Editing a nanobody against a carbon-nitrogen hydrolase

The target is a nitrilase-related carbon-nitrogen hydrolase from Enterobacter hormaechei.

Target sequence: MSRWTIAAAQYAPRHNCVDEHVKHHLHFIAEAASHGCDLVVFPELSLTGPGGTTLPPPPDDLQLAPLLHAAQSRFITVIAGITLQQQKGLALFTPNLSTIWHSTQCNGAGDKPGNDRLTIVD

Starting nanobody, numbered sequentially along the chain: EVQLVESGGGLVQPGGSLRLSCAASGVTSSTNIMGWFRQAPGKGREFVATHLEIMGFGRTNYADSVKGRFTISRDNAGNSVYLQMNSLRAEDTAVYYCLFIEIHIGSTVRIYDYWGQGTQVTVSS

Here is the predicted structure of the unmutated complex.
């Protein structure tokens, strides 16, 4: 049996309000953790939203701190979509790190989600 | 499409060592999990070890039964994974399968898993 249970969050980014997105992410993380998931992955721009004609500014790590806390307390790894200097990026929250890790590496291919959903892959 | 080629299996005496290799081709994602599962005759497939690669960050997990004896590693190019198996025991006899999980992060999240054909490891006097 696989030791990796992965949750794929079908999350449609909404407003450019990071704090509201963080609340939604915390709910998905709690749900994934309740199913024993080791990793939950959110789509591009899930935390910062799509923006208008330009991408939103990068989020402040203080705004994202609750997600790191959740990853640590629930022992689950989280990958979520953010912006980094006018490009799409990823934020990584793991129980093993005391800081949030950021990267510009994204895979841009994929279907648009229809509704918010959590899909668990064993 | 990802293709996996395992190698390195064989017959070894108890206490011996083997090194398994798995090469992945056709990889399109830099966020992925590579690892090893095994299946002994008449038993289900059992987790052995994984290496998660995210944005330059790597994390390994091991089954309790192999901790301290097996080491998973990955080459610098990131598309081959190795399992160094030391202090082998009869209960390690199994077909070892390479696993590759690709995580595509776009407007939706898509997860694909690929399995190798397996390589036999036999630990016997």
């Amino acid at each position: 049996m696989s030791r990796w249970t992965i949750a794929a969050a079908q999350y449609a980014p909404r407003h450019n309000c990071v704090d509201e997105h963080v609340k939604h992410h915390l709910h998905f993380i709690a749900e994934a953790a309740s199913h024993g998931c080791d990793l939950v992955v959110f789509p591009e721009l899930s935390l910062t939203g799509p923006g208008g004609t330009t991408l939103p500014p990068p989020p402040d790590d203080l705004q994202l701190a609750p997600l790191l806390h959740a990853a640590q307390s629930r022992f689950i790894t989280v990958i979520a979509g953010i912006t980094l200097q006018q490009q799409k990026g990823l934020a990584l929250f793991t129980p093993n790190l005391s800081t949030i890790w950021h990267s510009t590496q994204c895979n841009g291919a994929g279907d648009k989600p229809g509704n918010d959903r959590l899909t668990i892959v064993d | 499409e990802v293709q996996l080629v395992e190698s390195g299996g064989g017959l070894v005496q108890p206490g011996g060592s083997l090194r398994l290799s798995c090469a992945a081709s056709g990889v399109t994602s830099s966020t992925n999990i590579m690892g090893w599962f095994r299946q002994a005759p008449g038993k289900g497939r059992e987790f052995v070890a994984t290496h998660l690669e995210i944005m330059g960050f790597g994390r390994t997990n091991y089954a309790d039964s192999v901790k301290g004896r097996f080491t998973i590693s990955r080459d610098n190019a990131g598309n081959s994974v190795y399992l160094q198996m030391n202090s082998l025991r009869a209960e390690d006899t199994a077909v070892y399968y390479c696993l590759f999980i690709e995580i595509h992060i776009g407007s939706t999240v898509r997860i694909y898993d690929y399995w190798g054909q397996g390589t036999q490891v036999t630990v016997s006097s």

All structures and effects here are computed rather than measured, and real binding may differ.

Problem: In CDR3, the binder's S107 hydrogen-bonds to the backbone of target G110 and D111. Up, down or flat: how does S107E affect predicted binding?

Solution: Flat, so the starting sequence remains the working design. The glutamate rests against target K112 but also approaches the like-charged target E44, and the gains and costs may cancel.

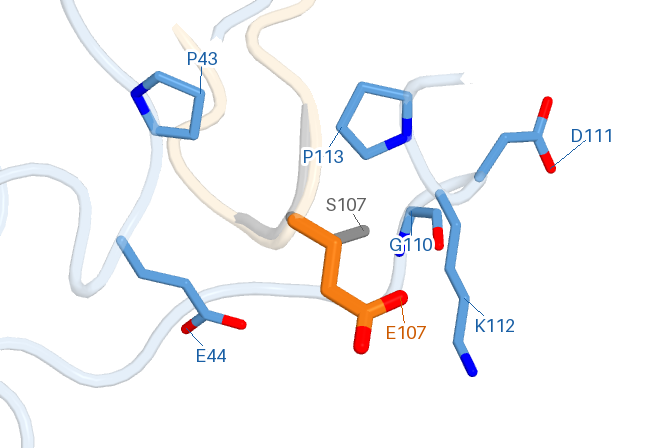
S107E near target E44, D111 and K112, with the old side chain gray, the new one orange and target residues blue. Here and below, any dashes link polar atoms that lie close in one sampled model; the text counts only contacts that most of the models share.

Problem: R59, in the binder's CDR2, hydrogen-bonds to target T77. Does R59G do anything to predicted binding?

Solution: Yes, it strengthens it, and R59G enters the working design. Glycine makes no lasting contact. Around target W4, binder F47 gains a contact, while binder L52 loses one and T50 loses its hydrogen bond. These shifts do not clearly explain the gain, though the arginine's bond appears dispensable.

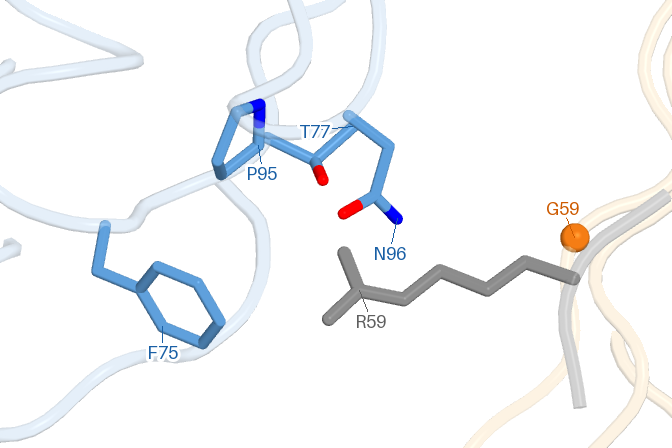
R59G with target F75, T77, P95 and N96.

Problem: The binder's I33, in CDR1, touches target W4 and I6. In CDR3, V109 nestles among target A8, V41, F42 and P43, its backbone bonded to target Q10, and R110 forms a salt bridge with target D111. Tell me whether I33L, V109D and R110K together affect modelled binding.

Solution: They seem to: it weakens greatly, and the edits are dropped. The model can no longer place the binder reliably. V109D is the likeliest cause, since it would put a charge among nonpolar side chains, but this step does not isolate it.

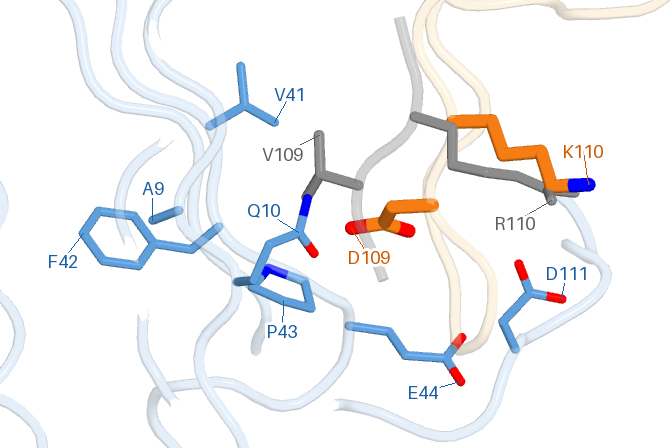
V109D and R110K, overlaid on the working design's pose, with target Q10, V41, F42, P43 and D111.

Problem: I101, in the binder's CDR3, lies against target I6. Would the binder be expected to bind better or worse after I101K?

Solution: Better, and the working design takes I101K. The lysine hydrogen-bonds to the backbone of target D122. The pose also shifts, bringing binder L52 onto target W4, I54 onto target L39 and M55 onto target L90, while some other contacts lapse. Lysine may suit this spot because its long chain can reach a polar partner, though the reseating could matter as much.

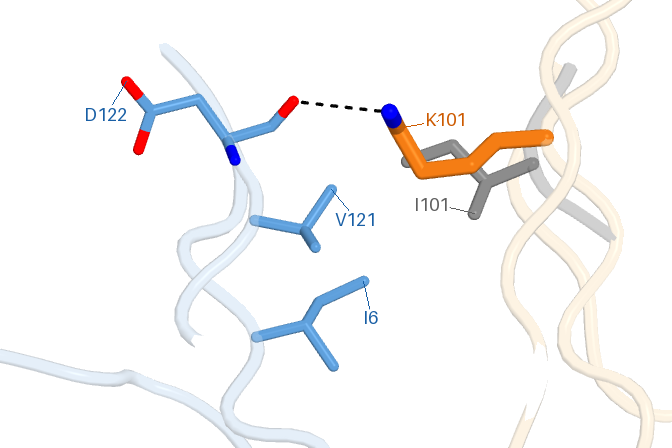
I101K with target I6, V121 and D122.

Problem: The binder's F57, in CDR2, contacts target L92 and L97. What does F57Y do to predicted affinity?

Solution: It leaves it about unchanged, and F57 stays. Tyrosine keeps target L92 and trades L97 for T94 and I100. The ring apparently does similar work with or without a hydroxyl.

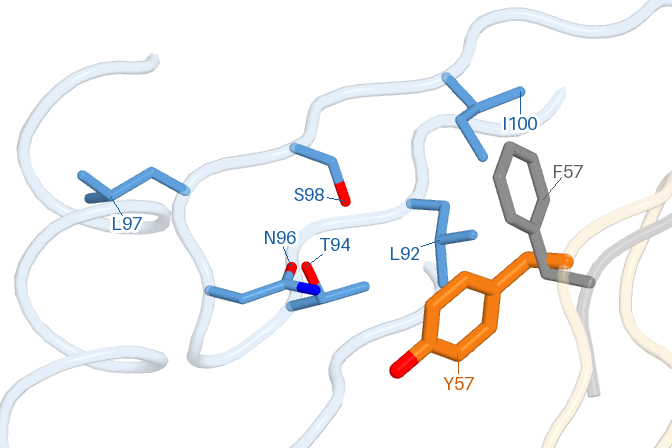
F57Y with target L92, T94, L97 and I100.

Problem: Binder I33 touches target W4, T50 in CDR2 hydrogen-bonds to that tryptophan, and F57 meets target L92 and L97. Do I33L, T50R and F57Y together send predicted binding up, down or leave it flat?

Solution: Down, so none is kept. Binder L33 still touches target W4, and Y57 meets target L92, T94 and L97. Binder R50 gains a salt bridge to target D38 and leans on W4 without the hydrogen bond. Because F57Y alone is neutral, suspicion falls on the two edits beside the tryptophan.

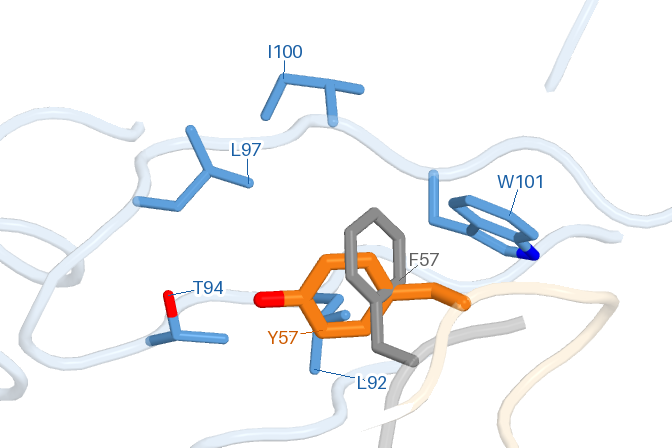
F57Y with target L92, T94, L97, I100 and W101.

Problem: L52, in the binder's CDR2, sits against target W4. Does L52Y do anything to modelled binding?

Solution: Yes, it weakens it, and leucine is retained. Tyrosine still touches target W4, but binder I54 leaves target L92 and binder N61 leaves W4. Despite new contacts elsewhere, the larger ring probably unsettles the packing around it.

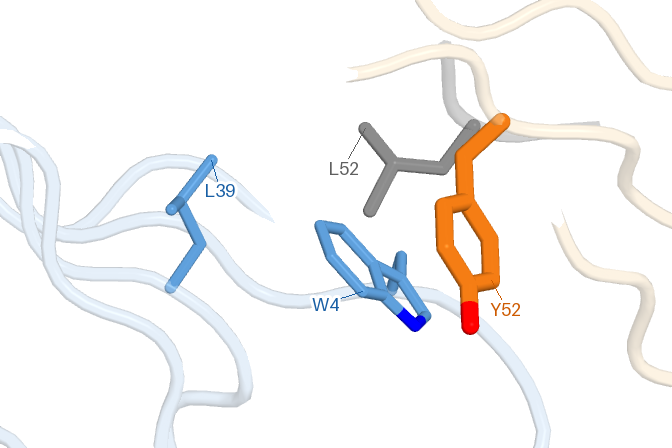
L52Y with target W4 and L39.

Problem: The binder's T31, in CDR1, grazes target I79. In CDR3, I103 contacts target I6 and V41, and S107 bonds to the backbone of target D111. Tell me whether T31S, I103L and S107G together affect predicted binding.

Solution: They seem to: it weakens, and the working design stands. Binder S31 has no regular partner, L103 only brushes target V41, and G107 skims the target loops without the serine's bond. Binder I54 and M55 also lose target L92. Looser nonpolar packing is a plausible cause, but no single edit can be blamed.

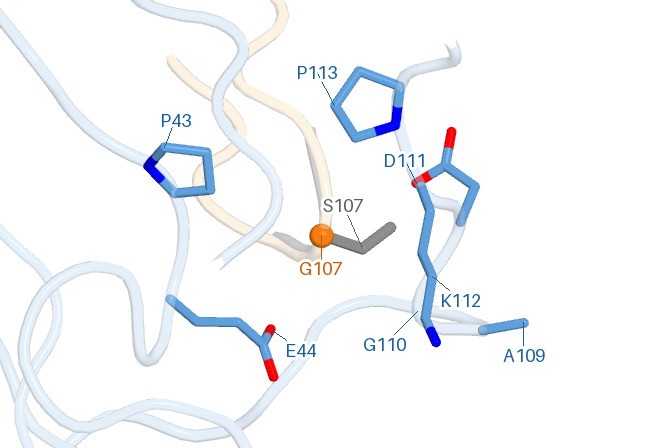
S107G with target P43, E44, G110, D111 and K112.

Problem: In the binder's CDR2, E53 has no consistent target contact and G59 just reaches target W4. In CDR3, H104 brushes target N107 and A109. Is predicted binding better or worse after E53L, G59Y and H104I?

Solution: Better, and all three join the working design. Binder Y59 settles against target W4, while L53 remains without a partner and I104 only grazes target A109. Covering the tryptophan may help, but the other edits could act through loop shape, so the credit belongs to the set.

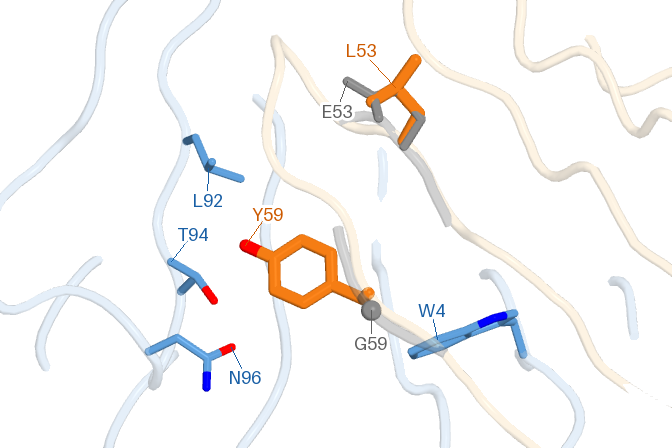
G59Y and E53L with target W4, L92, T94 and N96.

Problem: Binder L52 still rests on target W4. Tell me what L52F does to predicted affinity.

Solution: It lowers it, so the edit is discarded. Phenylalanine reaches target W4, I6 and L39, but binder I33 and T50 lose their hold on W4, and binder I54 loses L39. As with tyrosine, the ring seems to gain its place at its neighbours' expense.

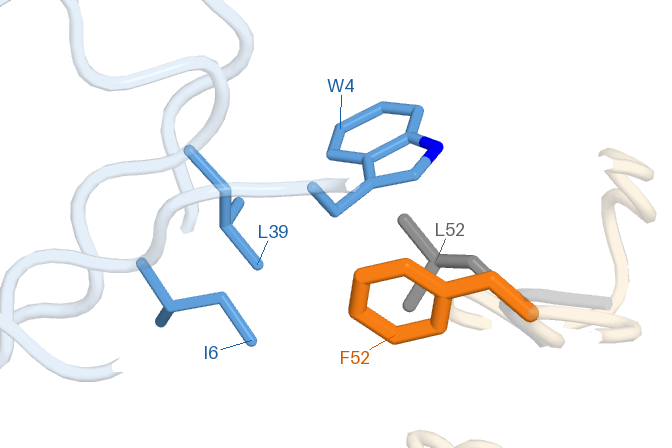
L52F with target W4, I6 and L39.

Problem: Binder Y59 lies on target W4, V109 fills the site lined by target A8, V41, F42 and P43, and R110 pairs with target D111. Up, down or flat: what is predicted for binding with Y59H, V109L and R110Y?

Solution: Down, and the set is rejected. Binder H59 keeps target W4, and L109 keeps the valine's contacts while also pressing on target A9 and Q10. Binder Y110 hydrogen-bonds to target D111 in place of the salt bridge. Losing the charge pair or crowding the valine's site could be responsible, and this step cannot separate the edits.

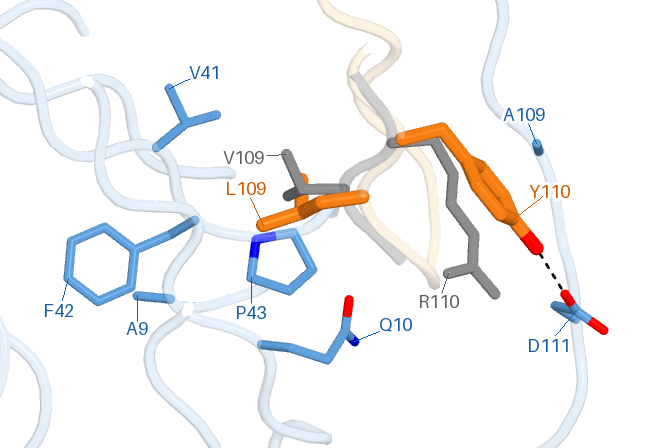
V109L and R110Y with target Q10, V41, F42, P43 and D111.

Problem: Binder S107 bonds to the backbone of target G110 and D111. Does S107N do anything to predicted binding?

Solution: Not really, it's neutral, and serine stays. Asparagine makes only glancing contacts with the target loops around E44 and D111. Taken with S107E, this suggests that the serine's bonds add little or are easily compensated.

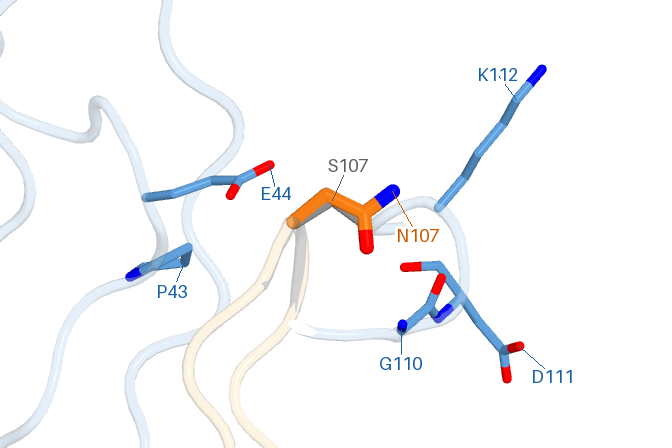
S107N with target P43, E44, G110, D111 and K112.

Problem: Binder F57 now contacts target L92, L97 and W101. Tell me whether F57L affects modelled binding.

Solution: It doesn't appear to, and the working design keeps F57. Leucine only brushes target L92 and L97, so close packing by a ring here seems optional.

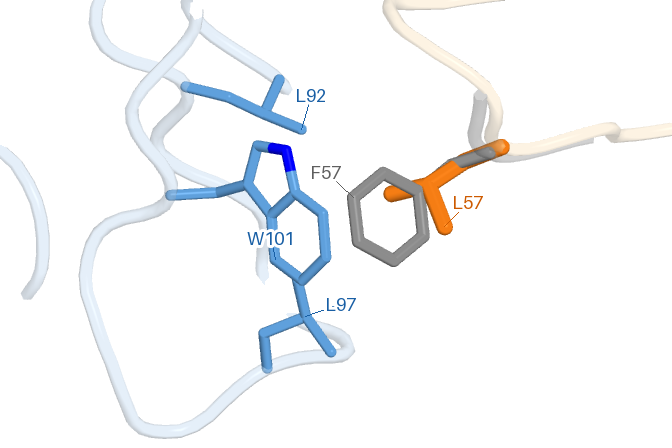
F57L with target L92, L97 and W101.

Problem: Binder L52 is in contact with target W4. Would predicted binding be better or worse after L52I?

Solution: Neither, it should be similar, and L52 stays. Isoleucine keeps target W4, and binder I54 also reaches it as I33, T50 and N61 lose their contacts with it. Since some of these losses also accompany the aromatic edits, side-chain size may explain this position better than any one neighbouring contact.

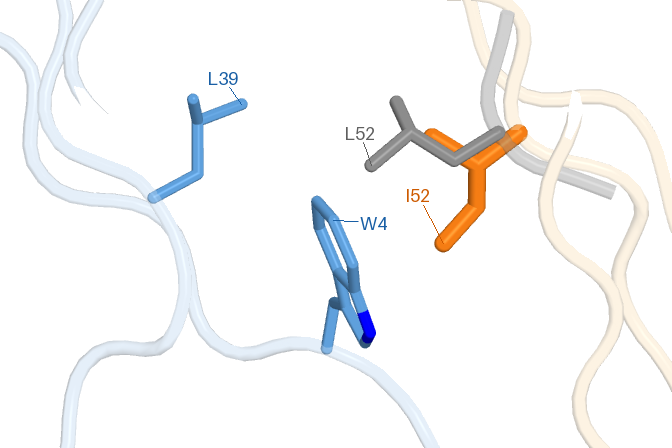
L52I with target W4 and L39.

Problem: M55, in the binder's CDR2, lies across target L90, L92 and S103. What does M55F do to predicted affinity?

Solution: It leaves it much the same, so methionine is kept. Phenylalanine covers the same residues and adds target W101. This largely nonpolar patch seems to have room for either shape, with no reward for the extra contact.

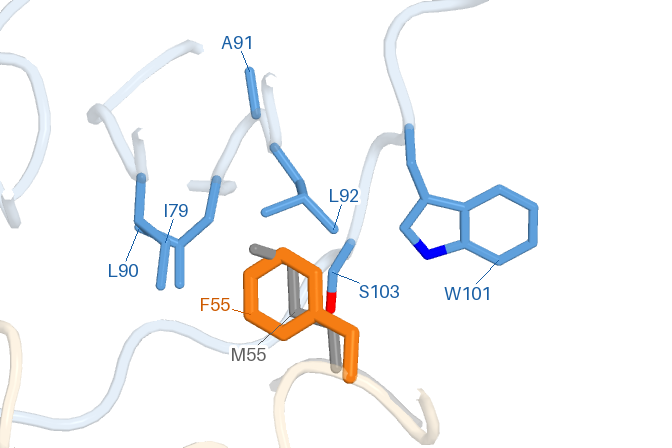
M55F with target L90, L92, W101 and S103.

Problem: Binder Y59 rests against target W4. Up, down or flat: how does Y59R, which restores the starting residue, affect predicted binding?

Solution: Flat, and Y59 remains. Arginine now lies along target W4, where originally it bonded to target T77. Its long side chain can apparently stand in for the ring, so the earlier benefit of removing it probably depends on the surrounding sequence and pose.

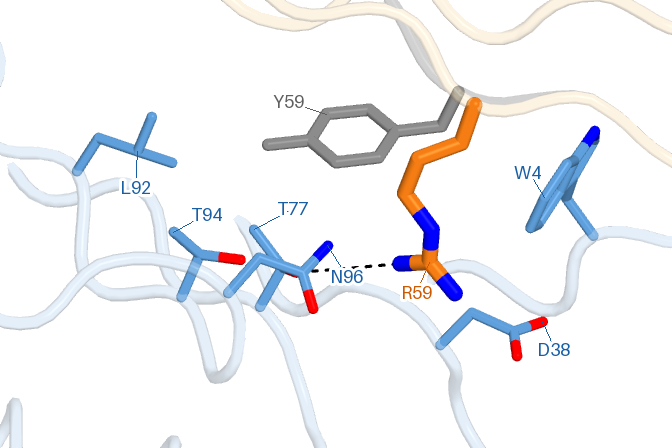
Y59R with target W4, D38, T77 and L92.

The best design overall carries E53L, R59Y (by way of glycine), I101K and H104I. It is predicted to bind far better than the start, and its modelled interface is confident.

Final sequence: EVQLVESGGGLVQPGGSLRLSCAASGVTSSTNIMGWFRQAPGKGREFVATHLLIMGFGYTNYADSVKGRFTISRDNAGNSVYLQMNSLRAEDTAVYYCLFKEIIIGSTVRIYDYWGQGTQVTVSS

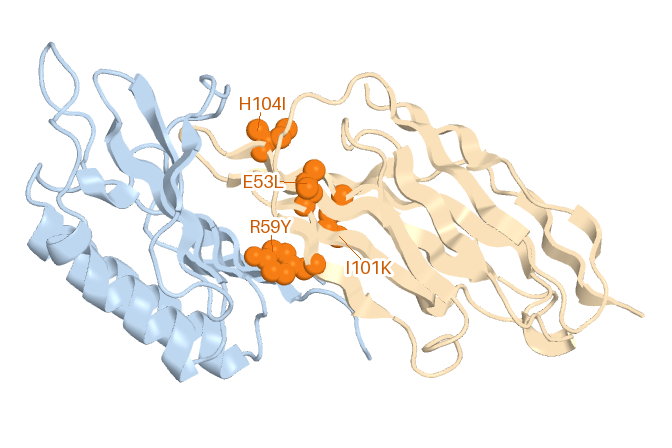
The final complex, with the target pale blue, the binder pale orange and side chains that differ from the start as orange spheres.

The predictions favor a binder that covers the target's nonpolar strands and makes polar contacts along their borders. In CDR3, binder I103, I105, V109 and I111 cover the surface around target I6, A8, V41, P43 and V121. Backbone bonds from binder G106 to target E44 and from V109 to target Q10 secure the loop. The favored choices are a compact nonpolar residue at binder 109, arginine at 110 to pair with target D111, and lysine at 101 to reach the backbone of target D122. Of these, only the lysine is supported by a lone edit.

Target W4 is the other focus, surrounded by binder I33, T50, L52, Y59 and N61. Binder position 52 does best with leucine or isoleucine, while 59 accepts tyrosine or arginine. Binder I54, M55 and F57 cover the patch around target L92, where 55 and 57 tolerate other hydrophobic shapes. Binder 107 tolerates other polar residues.

The predictions argue against aromatic rings at binder 52 and, less certainly because they come in combinations, against a charge at 109, arginine at 50 and loss of the positive charge at 110. Throughout, an added contact is worth judging by what it displaces.